Student: The target is the ribonuclease P protein component from Alloalcanivorax: MVHRSALPDSPSLSFTRDQRLLGGDQFRAVFDAPDFRVSDRYILILARRNNLPQARLGLVVGRRRARRAVDRGAIKRRAREQFRLRQHALAGLDLIVLLRAPCPPDGGRSATPLLASLLDKLLAKRQQD

The starting minibinder is: MKKLSYEEAKKIILNYFDKYQEKGLDPSSTMKKLYKALSKKVKSNPKAYKAVKDIYKELAKDKEDPLNNLFEFIFEVVEILYKYLQ

Here is the predicted structure of the unmutated complex.
């Protein structure tokens, strides 16, 4: 727990390049051998320990599950926000958030509680491990 | 292709992925090479062949996020191999 004494990455809970999975090898590692898996009907989250002081996020939100670009953008933005809010608790994990079924027709609005619930479940599994 | 576990299907695709990554291919080129290799593997199963082709064609139209498209393709094709090559 460093959030009461540590230098935050910024005064806000920003989402920076260092917090993104940027290459195929990073995605491959999480997909191949995740240490944690949580999912519901719509969203799958895979996580793998990374031995870094920060968490990193990769997104797989594509046109097969969110046909319109505005919907993909909205879901991605909500995933980044829910990740950003938990970034210090998620430190040391690489995550992939994948949309596995078409979200309800609300422009991605329902994704926020789903993402929050799954990320909290992931953190609970990590504490028990 | 014989009956596959999910992990075996994943390994097939990741072995091709690793091969193309070592050649230094960008994500779009990697997806195209994966498509060609996996289509040949499933061509004797019409449902799998069509599913792989349809997914590739849909994702290849999108230039927005090639890395996302590559891993969406990988995820979908693992499911197809697992579903149809039982």
């Amino acid at each position: 727990m460093v959030h009461r004494s540590a230098l935050p990455d910024s005064p806000s809970l920003s989402f920076t390049r260092d917090q993104r999975l940027l290459g195929g090898d990073q995605f491959r590692a999480v997909f191949d051998a995740p240490d944690f898996r949580v999912s519901d009907r719509y969203i799958l989250i895979l996580a793998r320990r990374n031995n870094l002081p920060q968490a990193r996020l990769g997104l797989v939100v594509g046109r097969r599950r969110a046909r319109r670009a505005v919907d993909r953008g909205a879901i991605k933005r909500r995933a980044r926000e829910q990740f950003r809010l938990r970034q210090h608790a998620l430190a040391g994990l690489d995550l992939i958030v994948l949309l596995r079924a078409p979200c309800p027709p609300d422009g991605g609005r329902s994704a926020t509680p789903l993402l929050a619930s799954l990320l909290d479940k992931l953190l609970a599994k990590r504490q028990q491990d | 292709m014989k009956k596959l576990s999910y992990e075996e299907a994943k390994k097939i695709i990741l072995n091709y992925f690793d091969k193309y990554q070592e050649k230094g291919l960008d994500p779009s080129s990697t997806m195209k090479k994966l498509y060609k290799a996996l289509s040949k593997k499933v061509k004797s199963n019409p449902k799998a062949y069509k599913a792989v082709k349809d997914i590739y064609k849909e994702l290849a139209k999108d230039k927005e996020d090639p890395l996302n498209n590559l891993f969406e393709f990988i995820f979908e094709v693992v499911e197809i191999l697992y579903k149809y090559l039982q």

Every structure and outcome here is predicted by computer rather than measured.

The first design puts proline in place of Lys10, valine in place of Leu67, arginine in place of Phe71 and glutamine in place of Glu72. What happens?

Tutor: Originally, Lys10 touches target Phe31 and Asp32, Leu67 and Phe71 meet target Phe27, and Glu72 meets target Val60. Computed binding goes down sharply. Pro10 loses the hydrogen bonds to the target backbone and Val67 makes no lasting contact, which may both contribute. The start remains our reference, the best design so far.

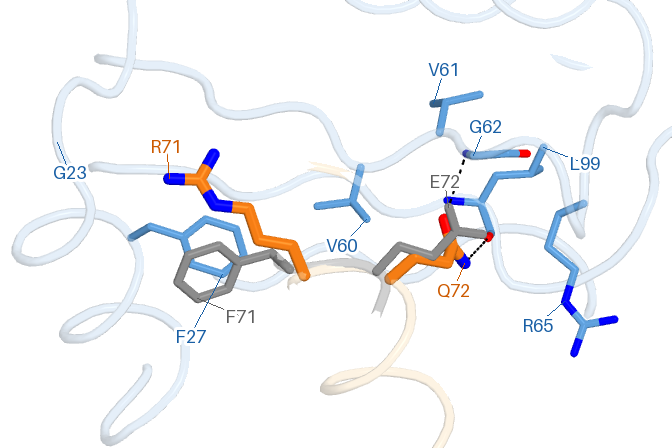
Binder Gln72 and Arg71 (orange, old side chains gray) with target Phe27 and Val60 (blue). These views use one predicted model apiece and draw its polar contacts as dashes; only those that persist from model to model count as bonds in the text.

Student: What about valine in place of Leu14, leucine in place of Ala51, lysine in place of Phe71 and leucine in place of Phe75?

Tutor: Leu14 and Phe71 touch target Arg28 and its neighbors, Phe75 touches target Leu98, and Ala51 has no stable contact. Predicted binding is improved, making this the reference. The binder shifts: Leu75 nestles among target Phe27, Val60, Ile96 and Leu98, Lys71 lies against target Phe27 and Val60, and Val14 keeps target Phe31 and Asp32. A better hydrophobic fit is plausible, though no single mutation can take credit.

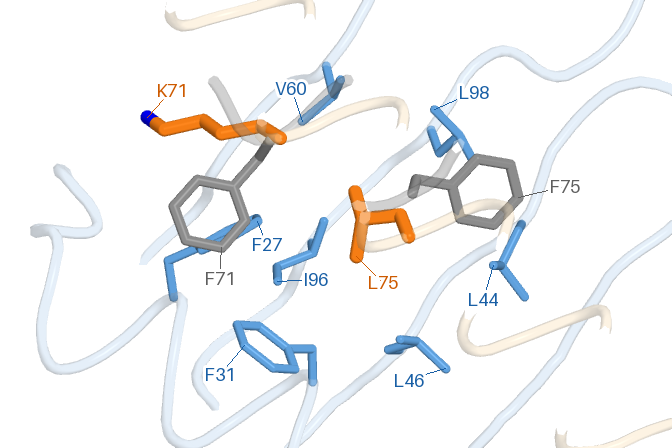
Binder mutations to Leu75 and Lys71, with target Phe27, Val60, Ile96 and Leu98.

Student: And arginine in place of Glu58, asparagine in place of Asp62, aspartate in place of Glu76 and tryptophan in place of Tyr82?

Tutor: The original acids pair with target Arg63, Arg64 and Arg65, while Tyr82 rests against target Arg37. This design is predicted to bind far more weakly. Asp76 keeps its salt bridges, but Asn62 loses its own, Trp82 loses contact and Arg58 faces target Arg64. Poorer charge matching probably contributes.

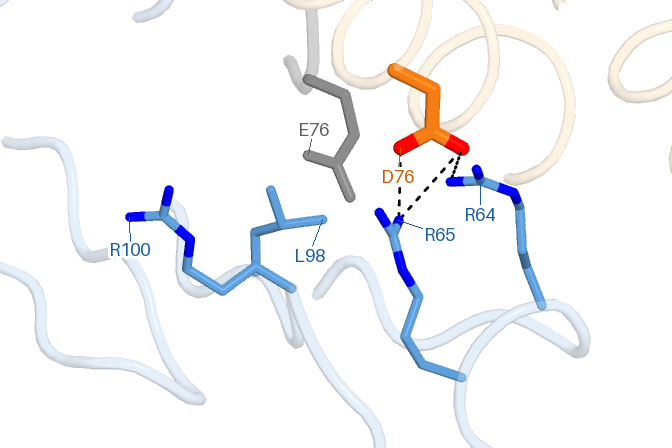
The binder mutation to Asp76, with target Arg64 and Arg65.

Student: What follows from arginine in place of both Lys10 and Glu64, aspartate in place of Glu72 and valine in place of Leu75?

Tutor: In the reference, these residues engage the target's Asp32, Arg63, Arg64 and hydrophobic patch, respectively. Predicted binding is greatly reduced. No reliable pose emerges, so charge repulsion and lost packing are only possible explanations.

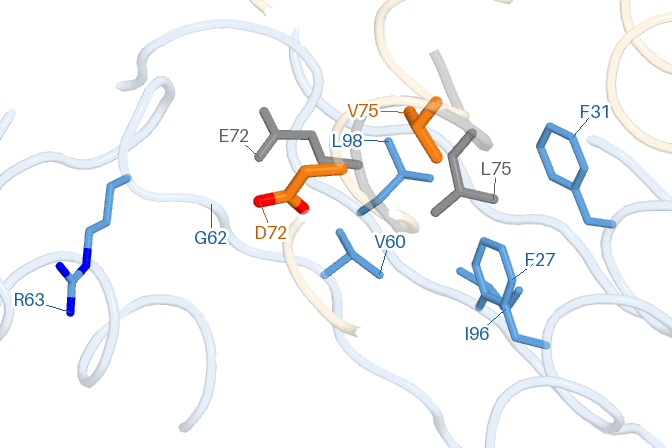
Binder mutations to Val75 and Asp72, with target Val60 and Leu98.

Student: How about just phenylalanine in place of Ile74?

Tutor: Ile74 sits against target Phe31. The mutation is predicted to destabilize the complex severely, and the binder cannot be placed with confidence. The space there probably cannot accommodate an aromatic ring.

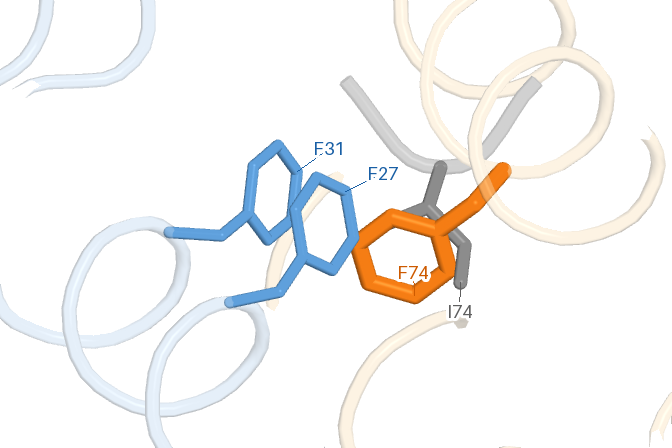
The binder mutation to Phe74, with target Phe27 and Phe31.

Student: Suppose we have valine in place of Ile55, phenylalanine in place of Leu59, glutamate in place of Asp62 and isoleucine in place of Leu75?

Tutor: Ile55 grazes target Arg64, Leu59 leans on it, Asp62 pairs with target Arg63, and Leu75 covers the hydrophobic patch. Computed binding goes down. Phe59 and Glu62 keep their partners, Val55 falls short, and Ile75 trades target Val60 and Ile96 for Phe31. Branching nearer the backbone may suit this patch less well.

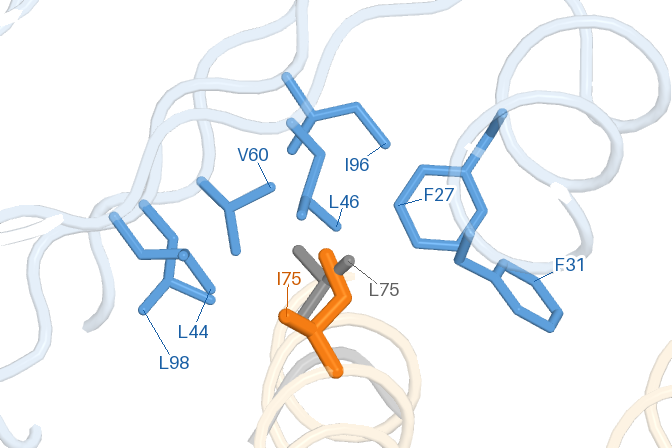
The binder mutation to Ile75, with target Phe27, Phe31, Val60 and Ile96.

Student: What of tyrosine in place of Phe17, methionine in place of Lys71, alanine in place of Ile74 and tyrosine in place of Lys83?

Tutor: Phe17, Lys71 and Ile74 together cover target Phe27 and Phe31, while Lys83 has no regular partner. The design is expected to reduce affinity greatly. Its pose is uncertain, though a buried hydroxyl at 17 or a cavity at 74 could be costly.

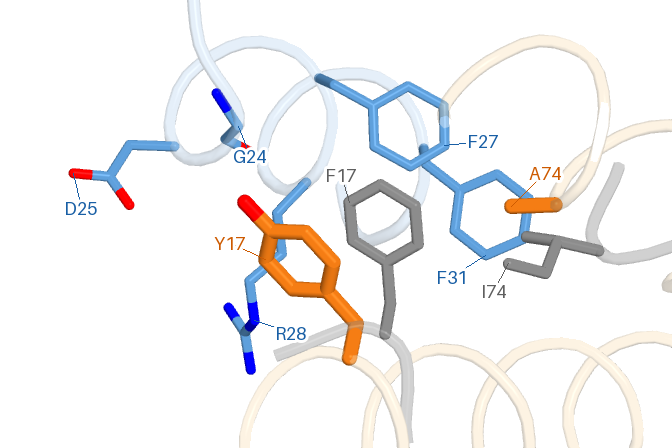
Binder mutations to Tyr17 and Ala74, with target Phe27, Arg28 and Phe31.

Student: And arginine in place of Gln21?

Tutor: Gln21, in the first helix, touches target Gly24. Predicted binding is essentially unchanged, so the reference stands. Arg21 adds a salt bridge to target Asp25, perhaps offset by the cost of shedding water.

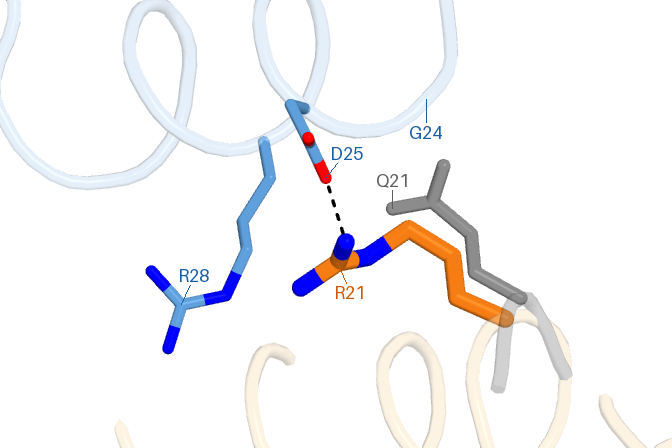
The binder mutation to Arg21, with target Gly24, Asp25 and Arg28.

Student: What does arginine in place of Tyr82 do?

Tutor: Tyr82, in the fourth helix, lies against target Arg37. This design is predicted to bind more tightly and becomes the reference. Arg82 still touches that arginine despite their like charges, so the contacts do not explain the gain.

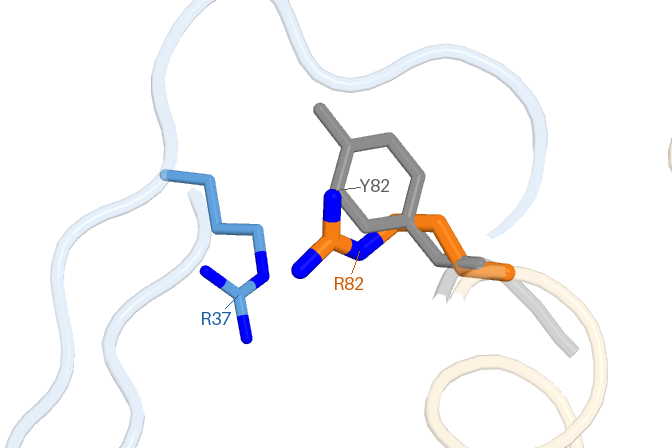
The binder mutation to Arg82, with target Arg37.

Student: How about tryptophan in place of both Ile13 and Val14, asparagine in place of Glu58 and valine in place of Lys71?

Tutor: Ile13 and Val14 meet target Phe31, Glu58 pairs with target Arg64, and Lys71 spans target Phe27 and Val60. Computed binding goes down steeply, leaving no dependable pose. The tryptophans may crowd the interface, and asparagine cannot form a salt bridge.

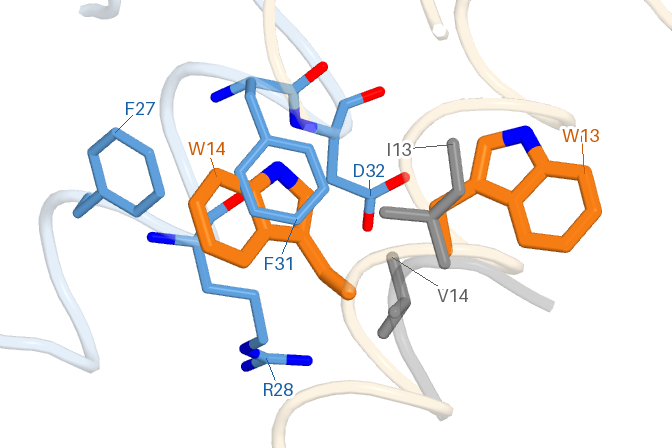
Binder mutations to Trp13 and Trp14, overlaid on the reference pose, with target Phe31 and Asp32.

Student: And arginine in place of Glu79?

Tutor: Glu79 forms a salt bridge with target Arg37 and touches target Leu44. The mutation is expected to reduce affinity sharply. Arg79 loses both contacts and lies beside target Arg100, apparently exchanging attraction for repulsion.

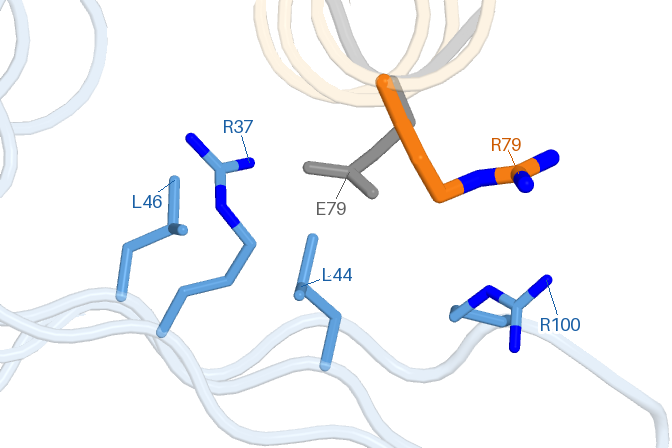
The binder mutation to Arg79, with target Arg37, Leu44 and Arg100.

Student: What happens with serine in place of both Gln21 and Ile74, glutamate in place of Lys57 and leucine in place of Lys71?

Tutor: Gln21 hydrogen-bonds to target Asp25, Ile74 meets target Phe31, Lys71 meets target Phe27 and Val60, and Lys57 has no lasting partner. Predicted binding is much reduced. Ser21 and Leu71 preserve those contacts, but Ser74 and binder Phe17 both lose target Phe31. Poorer packing around that ring is a likely cause.

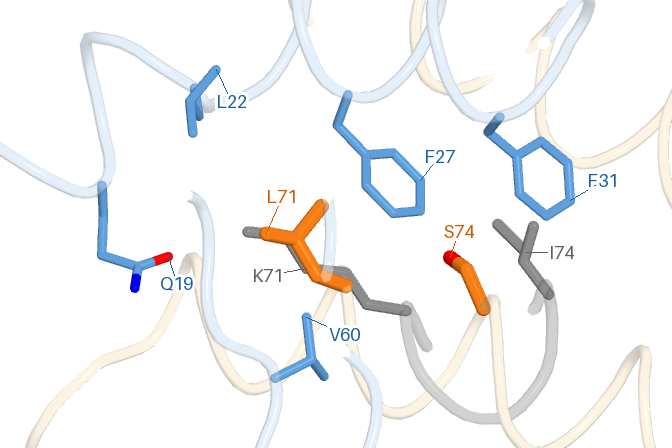
Binder mutations to Leu71 and Ser74, with target Phe27, Phe31 and Val60.

Student: What about glutamate in place of Lys83?

Tutor: Lys83 makes no consistent target contact. Computed binding stays about level, and the mutation is not kept. Glu83 finds no partner either, which probably explains why its charge matters little.

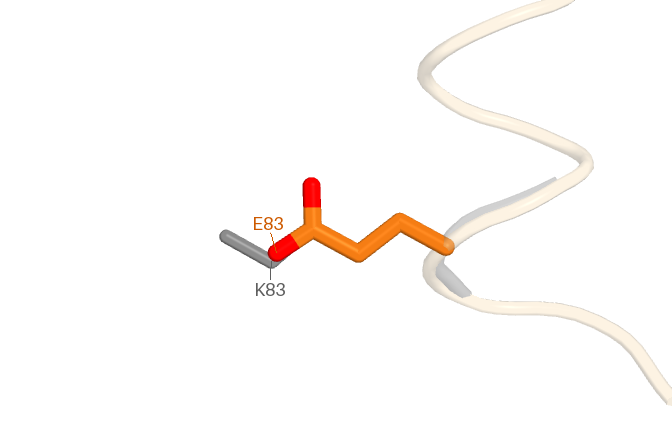
The binder mutation to Glu83, with no target residue close enough to show.

Student: And arginine in place of Gln21, aspartate in place of Glu64, serine in place of Asn68 and phenylalanine in place of Lys71?

Tutor: Gln21 contacts target Gly24 and Asp25, Glu64 bridges target Arg63 and Arg72, Asn68 brushes target Val60, and Lys71 rests on it. The design is predicted to bind more weakly. Phe71 adds target Leu22, but Asp64 loses target Arg72, and Arg21, though paired with target Asp25, nears target Arg28. Since Arg21 alone is neutral in an earlier design, the other mutations seem likelier causes.

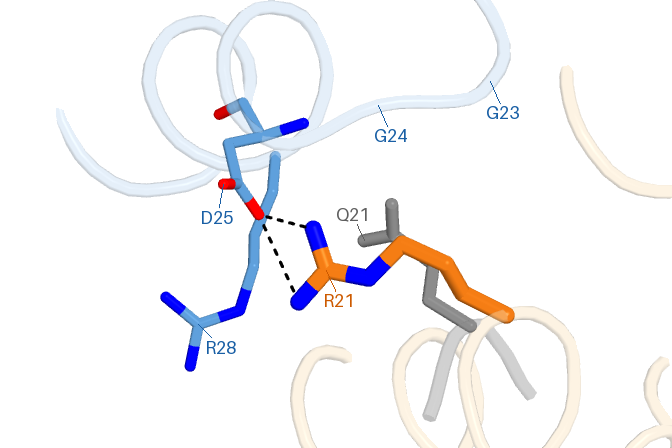
The binder mutation to Arg21, with target Asp25 and Arg28.

Student: Suppose we have glutamate in place of Phe17, phenylalanine in place of both Glu72 and Leu75, and alanine in place of Glu76?

Tutor: Phe17 and Leu75 cover hydrophobic target residues including Phe27, while Glu72 and Glu76 pair with target Arg64. The mutations are predicted to destabilize the complex greatly. No trustworthy pose results, but burying a charge and removing salt bridges could both hurt.

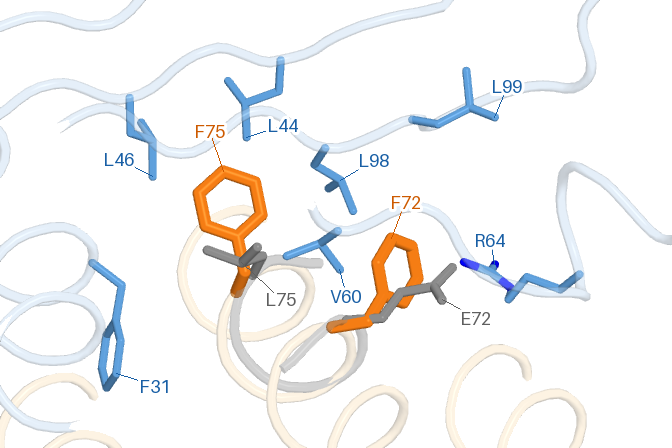
Binder mutations to Phe72 and Phe75, overlaid on the reference pose, with target Val60, Arg64 and Leu98.

Student: What of asparagine in place of Lys10, phenylalanine in place of Asn68 and aspartate in place of both Lys71 and Glu79?

Tutor: Lys10 hydrogen-bonds to the backbone of target Asp32, Asn68 and Lys71 border target Val60, and Glu79 pairs with target Arg37. Computed binding goes far down. The pose is too uncertain to read, although a short acid at 71 would probably suit that nonpolar surface poorly.

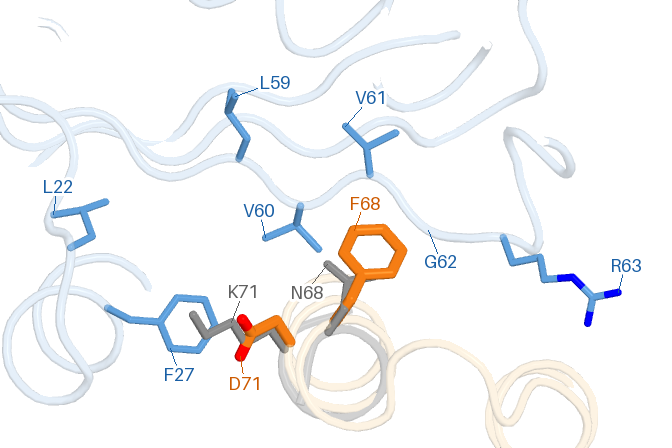
Binder mutations to Asp71 and Phe68, overlaid on the reference pose, with target Phe27 and Val60.

Student: Which design comes out best overall?

Tutor: The one carrying Val14, Leu51, Lys71, Leu75 and Arg82, predicted to bind far more tightly than the start: MKKLSYEEAKKIIVNYFDKYQEKGLDPSSTMKKLYKALSKKVKSNPKAYKLVKDIYKELAKDKEDPLNNLKEFILEVVEILRKYLQ

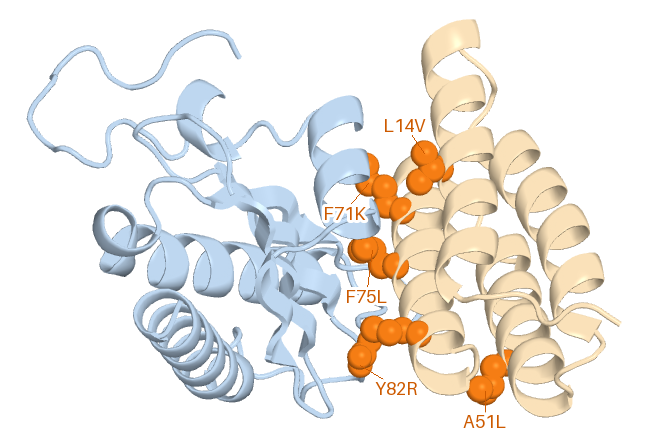
The final complex, with the target pale blue, the binder pale orange and the mutated side chains as orange spheres.

Student: So what does this target want from a binder?

Tutor: The predictions favor a closely fitted hydrophobic center edged with acids. Binder Ile13, Val14, Phe17 and Ile74 surround target Phe31, while Leu75 and the long side chain of Lys71 cover target Phe27 and Val60. Medium aliphatic residues appear to suit binder positions 74 and 75. Acids at 58, 62, 64, 72 and 76 match the target's arginine-rich loop, and Glu79 matches target Arg37. Arginine is preferred to tyrosine at 82, for unclear reasons.

The clearest things to avoid are phenylalanine at 74 and arginine at 79, each tested alone. Shrinking the central side chains, crowding positions 13 and 14, or removing the acids also looks unfavorable, though that evidence comes from combined mutations.